Target, a DUF3572 family protein from Lichenihabitans: MTKRPDMRPFATRSTAGPAALRLDAEALAATILTFLAADPDRLGDFLATSGITVDSIRDAAGQPGFATGILTFLASRDDLILELAAQERWRPEDLGTALVRLEGDRGWDGA

Starting nanobody (VHH): QVQLQESGGGLVQAGGSLRLSCAASGRTISTYTMGWFRQAPGKEREFVAAIGPTGPWTYDADSVKGRFAISRDNAKNTVYLQMNSLKPEDTAVYYCAARQVTPRGGGLEPIVYWGQGTQVTVSS

Predicted structure:
């Protein structure tokens, strides 16, 4: 194996493939939010970790840094990485690498 | 809150290897994405590699892919950068960084903690 195109095997659209994941952090964050919101325990964990309340999540979703926050949260949860990858039929390593890359692209120049 | 101290830099001949360490104190880094950056004289700081909080997920800059490997040992609260096949253009001060996201102003903002840097000089 001379190349690592692992982020492509599952992709047919932006929400399904590693190449699409590379190009659209906002779409990945939206997919993750939908995944979290489908289960009250997942959503509760995100809200508790981020300090966002149920009442403010809609407003927070429109703020700068929300996409980065969602990516960062999922990157810290191997269990949820495995579950989301299984749901989307992605390889877990493709999702994990995309999370780390997209965080790097969006937020090492912070405070 | 988090203090980062790099070590392991030095002078090495082209083709050689070094391993950088980044020891964290103040807080455990097990929930942080960790990264290495470098800055050569007269250039902007550039991304080298990052590793997710749980360890298996890494991302390397194209300029070092296949030559450098980031790793972490959360039990020792330490991150490493293994640098192989070093080239003169790898000469730079290398910085460790820790990244977290915290609520701020009704949203989430990244907070990044930086180390003081360690010099790597690759001689031809």
């Amino acid at each position: 194996m001379t190349k690592r195109p692992d982020m492509r095997p599952f992709a047919t659209r932006s929400t399904a493939g590693p190449a699409a994941l590379r190009l659209d952090a906002e779409a990945l964050a939206a997919t993750i939010l939908t995944f979290l919101a489908a289960d009250p325990d997942r959503l509760g964990d995100f809200l508790a970790t981020s300090g966002i309340t149920v009442d403010s999540i809609r407003d927070a979703a429109g703020q700068p840094g929300f996409a980065t926050g969602i990516l960062t949260f999922l990157a810290s949860r191997d269990d949820l990485i495995l579950e989301l990858a299984a749901q989307e039929r992605w390889r877990p390593e493709d999702l994990g690498t995309a999370l780390v890359r997209l965080e790097g692209d969006r937020g090492w120049d912070g405070a | 809150q988090v203090q980062l101290q790099e070590s392991g830099g030095g002078l090495v001949q082209a083709g050689g290897s070094l391993r950088l360490s980044c020891a964290a104190s103040g807080r455990t880094i097990s929930t942080y994405t960790m990264g290495w950056f470098r800055q050569a004289p007269g250039k902007e700081r550039e991304f080298v590699a990052a590793i997710g909080p749980t360890g298996p997920w890494t991302y390397d800059a194209d300029s070092v892919k296949g030559r450098f490997a980031i790793s972490r040992d959360n039990a020792k609260n330490t991150v490493y950068l293994q640098m192989n096949s070093l080239k003169p253009e790898d000469t730079a001060v290398y910085y460790c960084a820790a990244r977290q996201v915290t609520p701020r102003g009704g949203g989430l903002e990244p907070i990044v903690y930086w180390g003081q840097g360690t010099q790597v000089t690759v001689s031809s």

The site is a mostly helical surface of the target. The nanobody's CDR2 lies near target D78, its CDR3 reaches across to target S50 and G69, and CDR and framework side chains gather around target W108. Numbering runs sequentially along each chain and follows no antibody scheme.

All structures and outcomes here are computed, with binding judged by how a structure prediction model rates each interface. Each mutant is built on and compared with the reference, meaning the best design so far. Changes always refer to the nanobody.

## Mutant 1: P53Y/R99S

Predicted binding is reduced. In the reference, P53 in CDR2 rests against target A75 and S76. R99 in CDR3 forms a salt bridge with target E103, hydrogen bonds to T72 and lies against G107 and W108. Serine has neither that reach nor that charge, and tyrosine may crowd position 53. The model cannot place the mutant reliably, so either could be responsible.

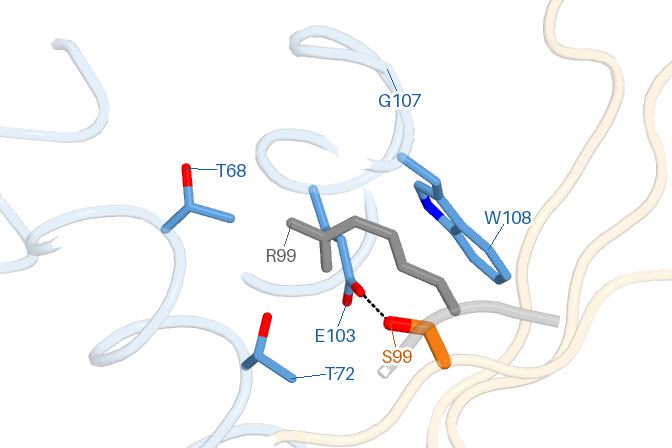
R99S beside target T72, E103 and W108, with the old side chain gray, the new one orange and target residues blue. Dashes in these pictures mark polar contacts in a single prediction; the text goes by what most predictions agree on, which may be fewer bonds.

## Mutant 2: G52A/Y59L

This pair is less likely to bind, by the model, which finds no dependable arrangement for it. Both changes are in CDR2, where G52 only grazes target V100 and Y59 lies against target R101. Leucine gives up a flat ring that suits an arginine neighbor, while alanine adds a methyl group where there may be little room.

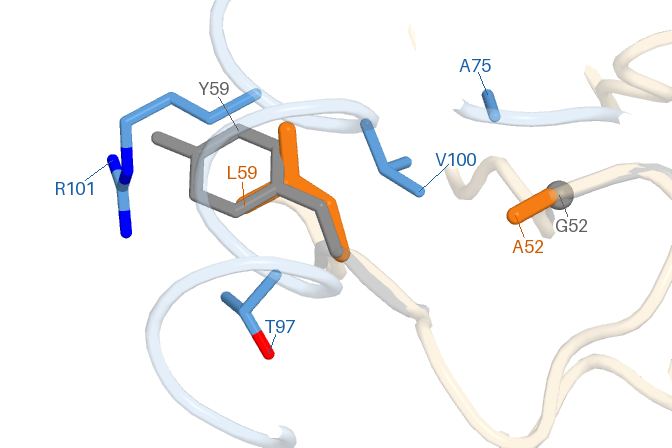
Y59L and G52A with target A75, T97, V100 and R101.

## Mutant 3: Y59Q/G107V

Predicted binding drops, and the docking is uncertain. Glutamine, like leucine, removes the ring beside target R101, which hints that an aromatic is useful there. However, the nanobody's G107 in CDR3, though it just brushes target Q63, may give the loop flexibility that valine would take away.

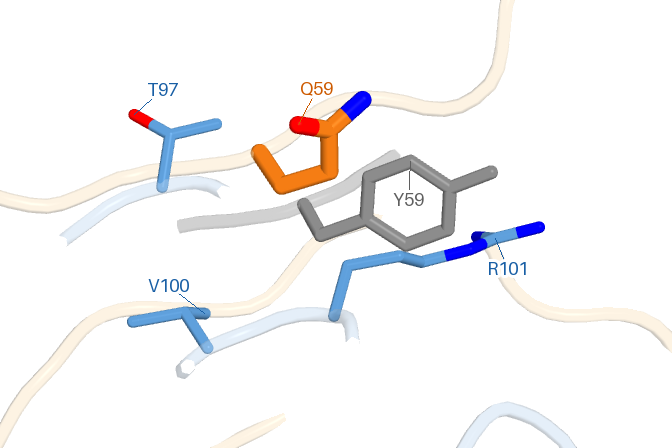
Y59Q with target T97, V100 and R101.

## Mutant 4: P110V/V112M

The model rates this mutant more likely to bind. In CDR3, P110 hardly reaches target G107, whereas V110 settles against target T68. M112 keeps valine's contact with target W108, and its longer, flexible side chain may fit the indole better. Elsewhere, the nanobody's T33 gains packing with target E103, and its R99 loses the hydrogen bond to target T72. Neither change is tested alone, and both enter the reference.

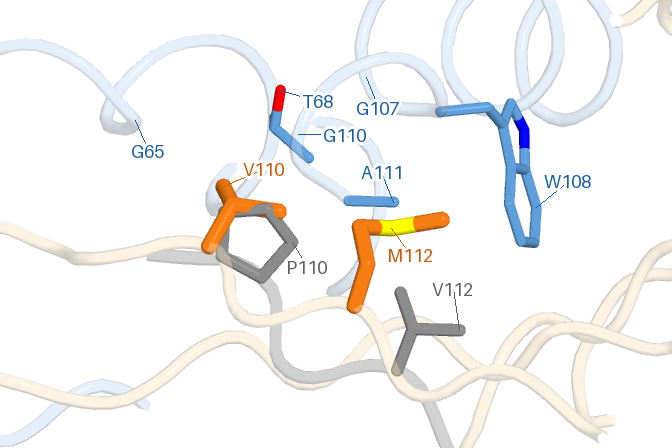
V112M and P110V among target T68, G107 and W108.

## Mutant 5: R99Y/V110L

Predicted binding falls sharply, leaving no trustworthy model of the complex. The reference's R99 engages target E103 through both a salt bridge and a backbone hydrogen bond, and touches T68, G107 and W108. Tyrosine could offer packing but cannot pair charges with a glutamate. Leucine at 110 may also fit target T68 less well than valine does.

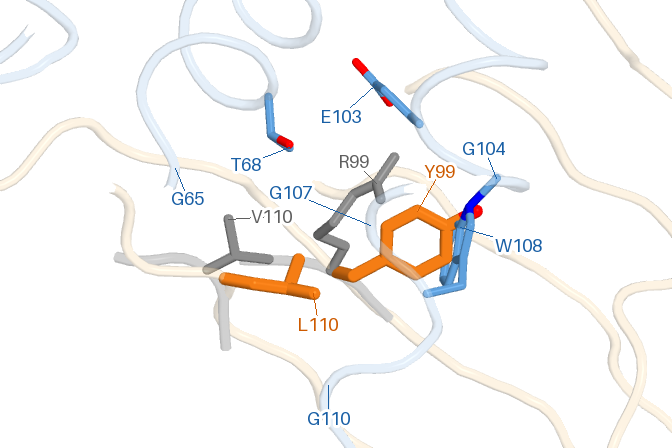
R99Y and V110L superposed on the reference pose, near target T68, E103 and W108.

## Mutant 6: G35V/R99P

By the model, this mutant is far less likely to bind, and its position on the target is unresolved. Proline removes the salt bridge to target E103 and constrains the base of CDR3. G35 in CDR1 sits at the edge of target W108, where valine might intrude. Serine, tyrosine and proline at 99 all point toward a need for arginine, though each comes with another change.

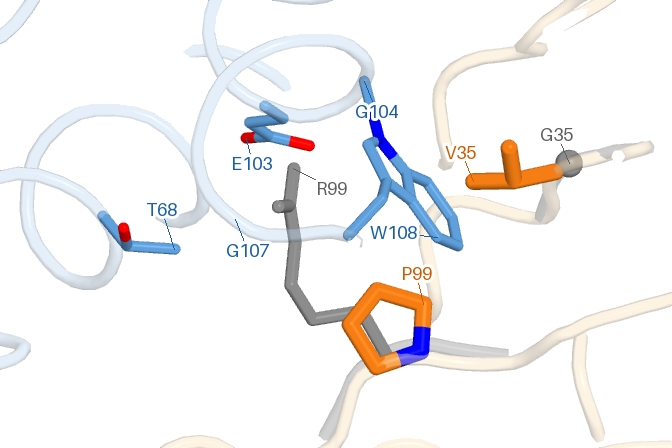
R99P and G35V superposed on the reference pose, near target E103 and W108.

## Mutant 7: P56G/T58I

Predicted binding is greatly reduced, with no reliable placement. These CDR2 residues make only glancing contacts, P56 with target D78 and T58 with target T97 and V100, so lost contacts explain little. Glycine may loosen the loop, or isoleucine may be too bulky at 58.

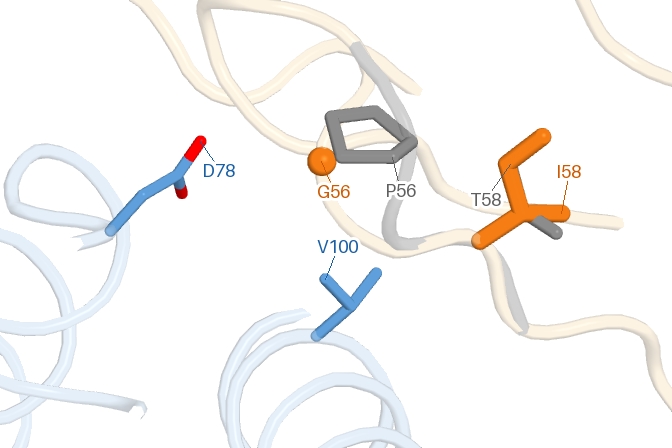
P56G and T58I superposed on the reference pose, beside target D78 and V100.

## Mutant 8: W57I/L108H

The result is a large loss of predicted binding and no settled complex. W57 in CDR2 hydrogen bonds to target D78 and spreads over I81, P92, E93 and G96. Isoleucine has neither the broad ring nor its NH donor. In CDR3, L108 lies against target S50, I52 and G69, a patch that the more polar histidine may suit poorly.

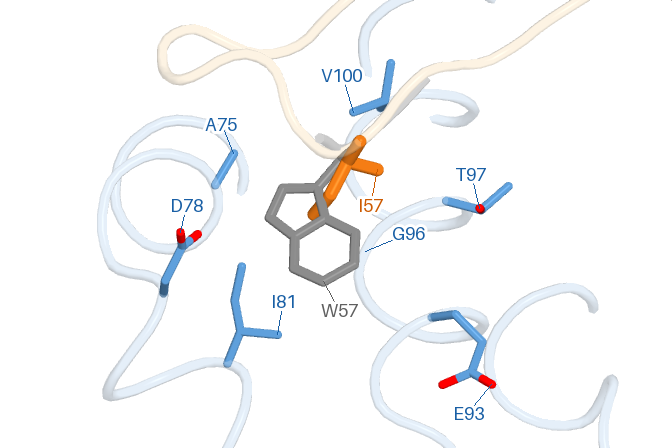
W57I superposed on the reference pose, among target D78, I81, E93 and G96.

## Mutant 9: P56V/L108I

Predicted binding improves greatly, and the nanobody shifts on the target. Where P56 only skims target D78, V56 hydrogen bonds to it through the backbone and packs against D78 and L82. The backbones of the nanobody's T54 and G55 now bond to D78 too. Proline lacks a backbone NH, so replacing it plausibly lets the loop cradle the carboxylate. The result with P56G/T58I cautions that freeing the NH is no guarantee.

In CDR3, I108 keeps leucine's contacts with target S50 and G69 and trades I52 for the aromatic F46 and F73. The shift costs the nanobody's T33 its contacts with target E103, and moves its P53 from target A75 toward D78. The changes share the credit, and both join the reference.

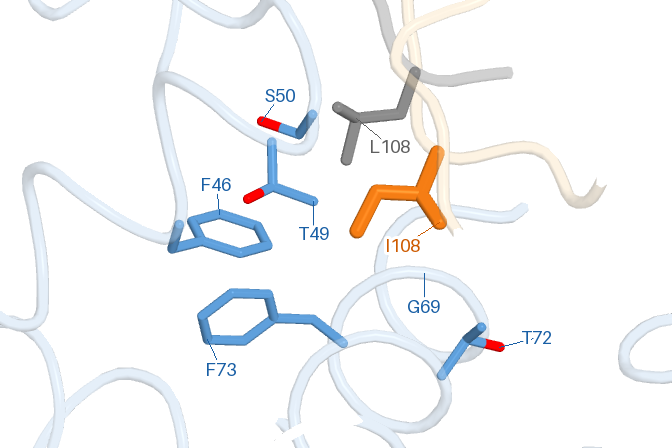
L108I near target F46, S50, G69 and F73, with the old binder superposed on the new pose.

## Mutant 10: I108V/V110P

The model finds this mutant much less likely to bind. V108, a carbon shorter, still touches target S50 and G69 but misses F46 and F73. Restoring proline at 110 trades a backbone hydrogen bond with target A111 for contact with T72. The nanobody's G55 and V56 also lose their backbone bonds to target D78, and its R99 loses one to the backbone of target G107. A change in CDR3 therefore seems able to unsettle CDR2.

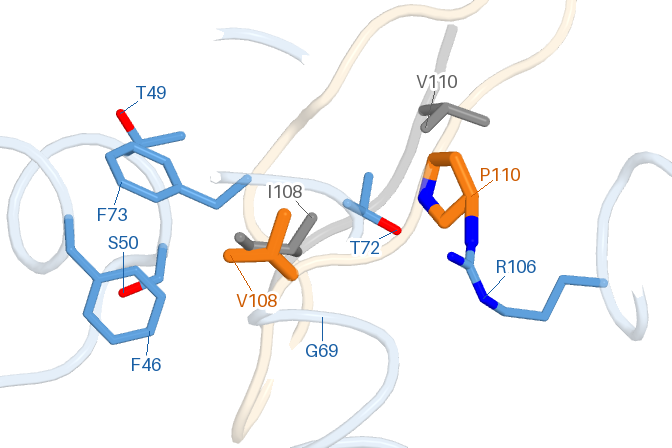
I108V and V110P with target F46, S50, T72 and F73.

## Mutant 11: G55A/W57M

Predicted binding drops steeply and the pose moves. A55 loses glycine's backbone bond to target D78, perhaps because the turn favors a residue with no side chain. The reference's W57 hydrogen bonds to target D78 and the A75 backbone while covering G96 and V100. Methionine instead leans on D78, I81 and P92 without those bonds. The nanobody's Y59 leaves target T97 and R101, and new CDR3 contacts with target R106 do not make up the difference.

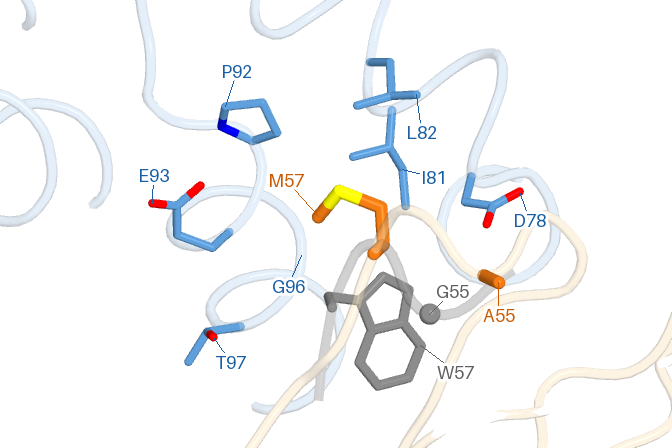
W57M and G55A around target D78, I81 and P92.

## Mutant 12: W57N/M112V

This mutant is far less likely to bind in the model, which docks it differently. N57 hydrogen bonds to target E26, abandoning tryptophan's place by D78. V112 leaves target W108 and pairs backbones with target F10. Since valine at 112 does touch W108 in the starting design, losing the tryptophan is the likelier cause of the move.

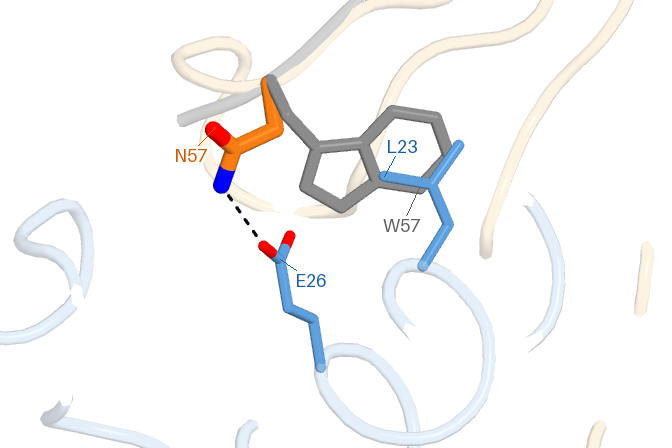
W57N near target L23 and E26, with the old binder superposed on the new pose.

## Mutant 13: G52L/V56I

Predicted binding is much reduced, and no convincing complex emerges. The nanobody's G52 lies at the fringe of target D78, while V56 bonds to D78 and touches L82. Isoleucine keeps the backbone NH but adds bulk. Leucine at 52 is the more drastic change and, like alanine earlier, may crowd or distort CDR2, though neither is tested alone.

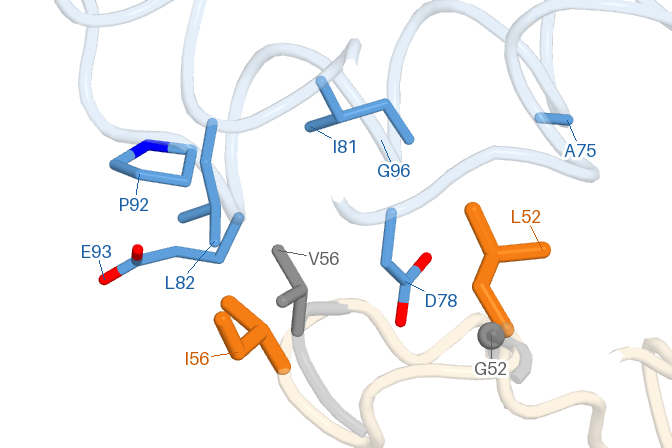
V56I and G52L superposed on the reference pose, near target D78, L82 and P92.

## Mutant 14: T33V/T102V

Here predicted binding improves. Each change swaps a hydroxyl for a methyl at nearly constant size. In CDR1, V33 keeps the contact with target W108 and adds S76. Threonine's hydrogen bond to target E103 is already absent in the reference, so a nonpolar group plausibly costs little. Position 102 in CDR3 only grazes target T49 before and after. The contacts point to V33 without proving it, and both changes are kept.

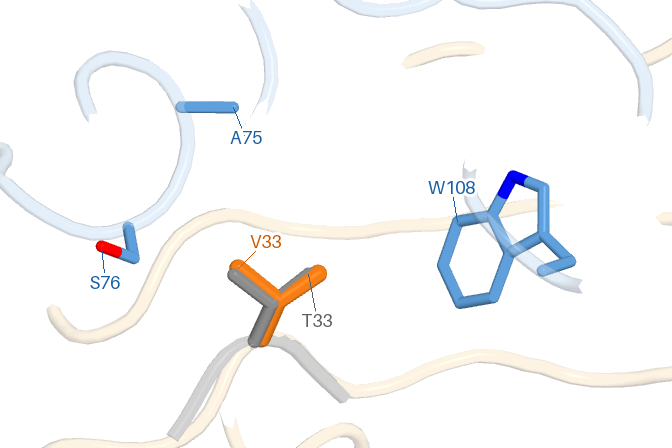
T33V with target A75, S76 and W108.

## Mutant 15: V33I/G55R

The model shows a large fall in predicted binding. I33 keeps valine's contacts and adds target A75. Arginine might look like a natural partner for target D78, yet R55 scarcely meets it and loses glycine's backbone bond, as A55 does. The nanobody's V56 also loses its bond to D78, and its R99 the bond to target G107. A disturbed CDR2 turn is the simpler explanation, although I33 could contribute.

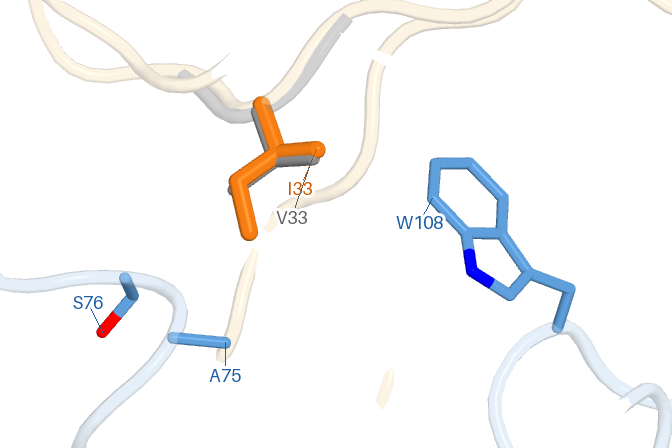
V33I with target A75, S76 and W108.

## Mutant 16: Y59R/I108R

Binding is predicted to be far weaker, and the model cannot dock the mutant with confidence. Y59 lies across target T97, V100 and R101, so arginine there would bring like charges together. I108 nestles against target S50, G69, T72 and F73, an uncharged patch with no acidic partner for a long cation. Either mismatch might be enough.

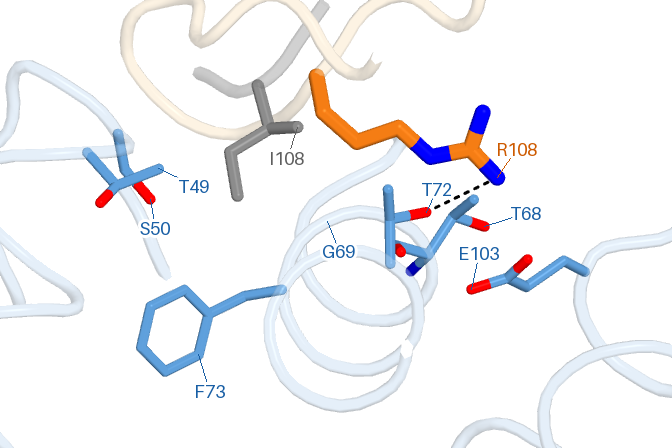
I108R among target S50, G69, T72 and F73.

## What the predictions favor

The best design is mutant 14, which carries T33V/P56V/T102V/L108I/P110V/V112M. It has a confidently modelled interface and is far more likely to bind than the start, by the model.

Its sequence: QVQLQESGGGLVQAGGSLRLSCAASGRTISTYVMGWFRQAPGKEREFVAAIGPTGVWTYDADSVKGRFAISRDNAKNTVYLQMNSLKPEDTAVYYCAARQVVPRGGGIEVIMYWGQGTQVTVSS

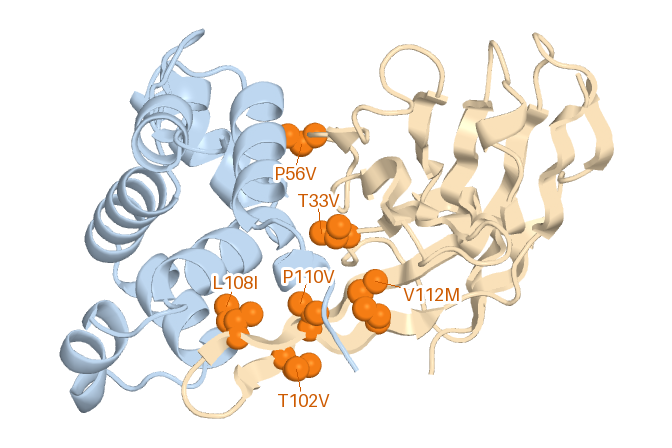
The final complex, with the target pale blue, the nanobody pale orange and side chains that differ from the start as orange spheres.

The changes come in pairs, so preferences at single positions remain inferences. At target D78, the predictions favor a CDR2 turn that offers backbone hydrogen bonds from T54, G55 and V56, with glycine also kept at 52. Beside that turn, the nanobody's W57 supplies both a broad ring and a hydrogen bond donor, and its Y59 lays an aromatic face over target T97, V100 and R101.

Target W108 is best served by a nonpolar surround, made from the nanobody's V33, F37, F47, A50 and M112, with R99 alongside to pair with target E103. The patch at target S50, G69 and F73 favors a branched hydrophobe at nanobody position 108, long enough to reach the phenylalanine as isoleucine does. Valine at 110 accompanies it in the best designs.

The predictions argue against adding side chains at 52 or 55, replacing W57, Y59 or R99, returning to proline at 56, and putting a shorter, polar or charged residue at 108. An extra side-chain contact appears to be a poor trade if it costs the backbone bonds to target D78.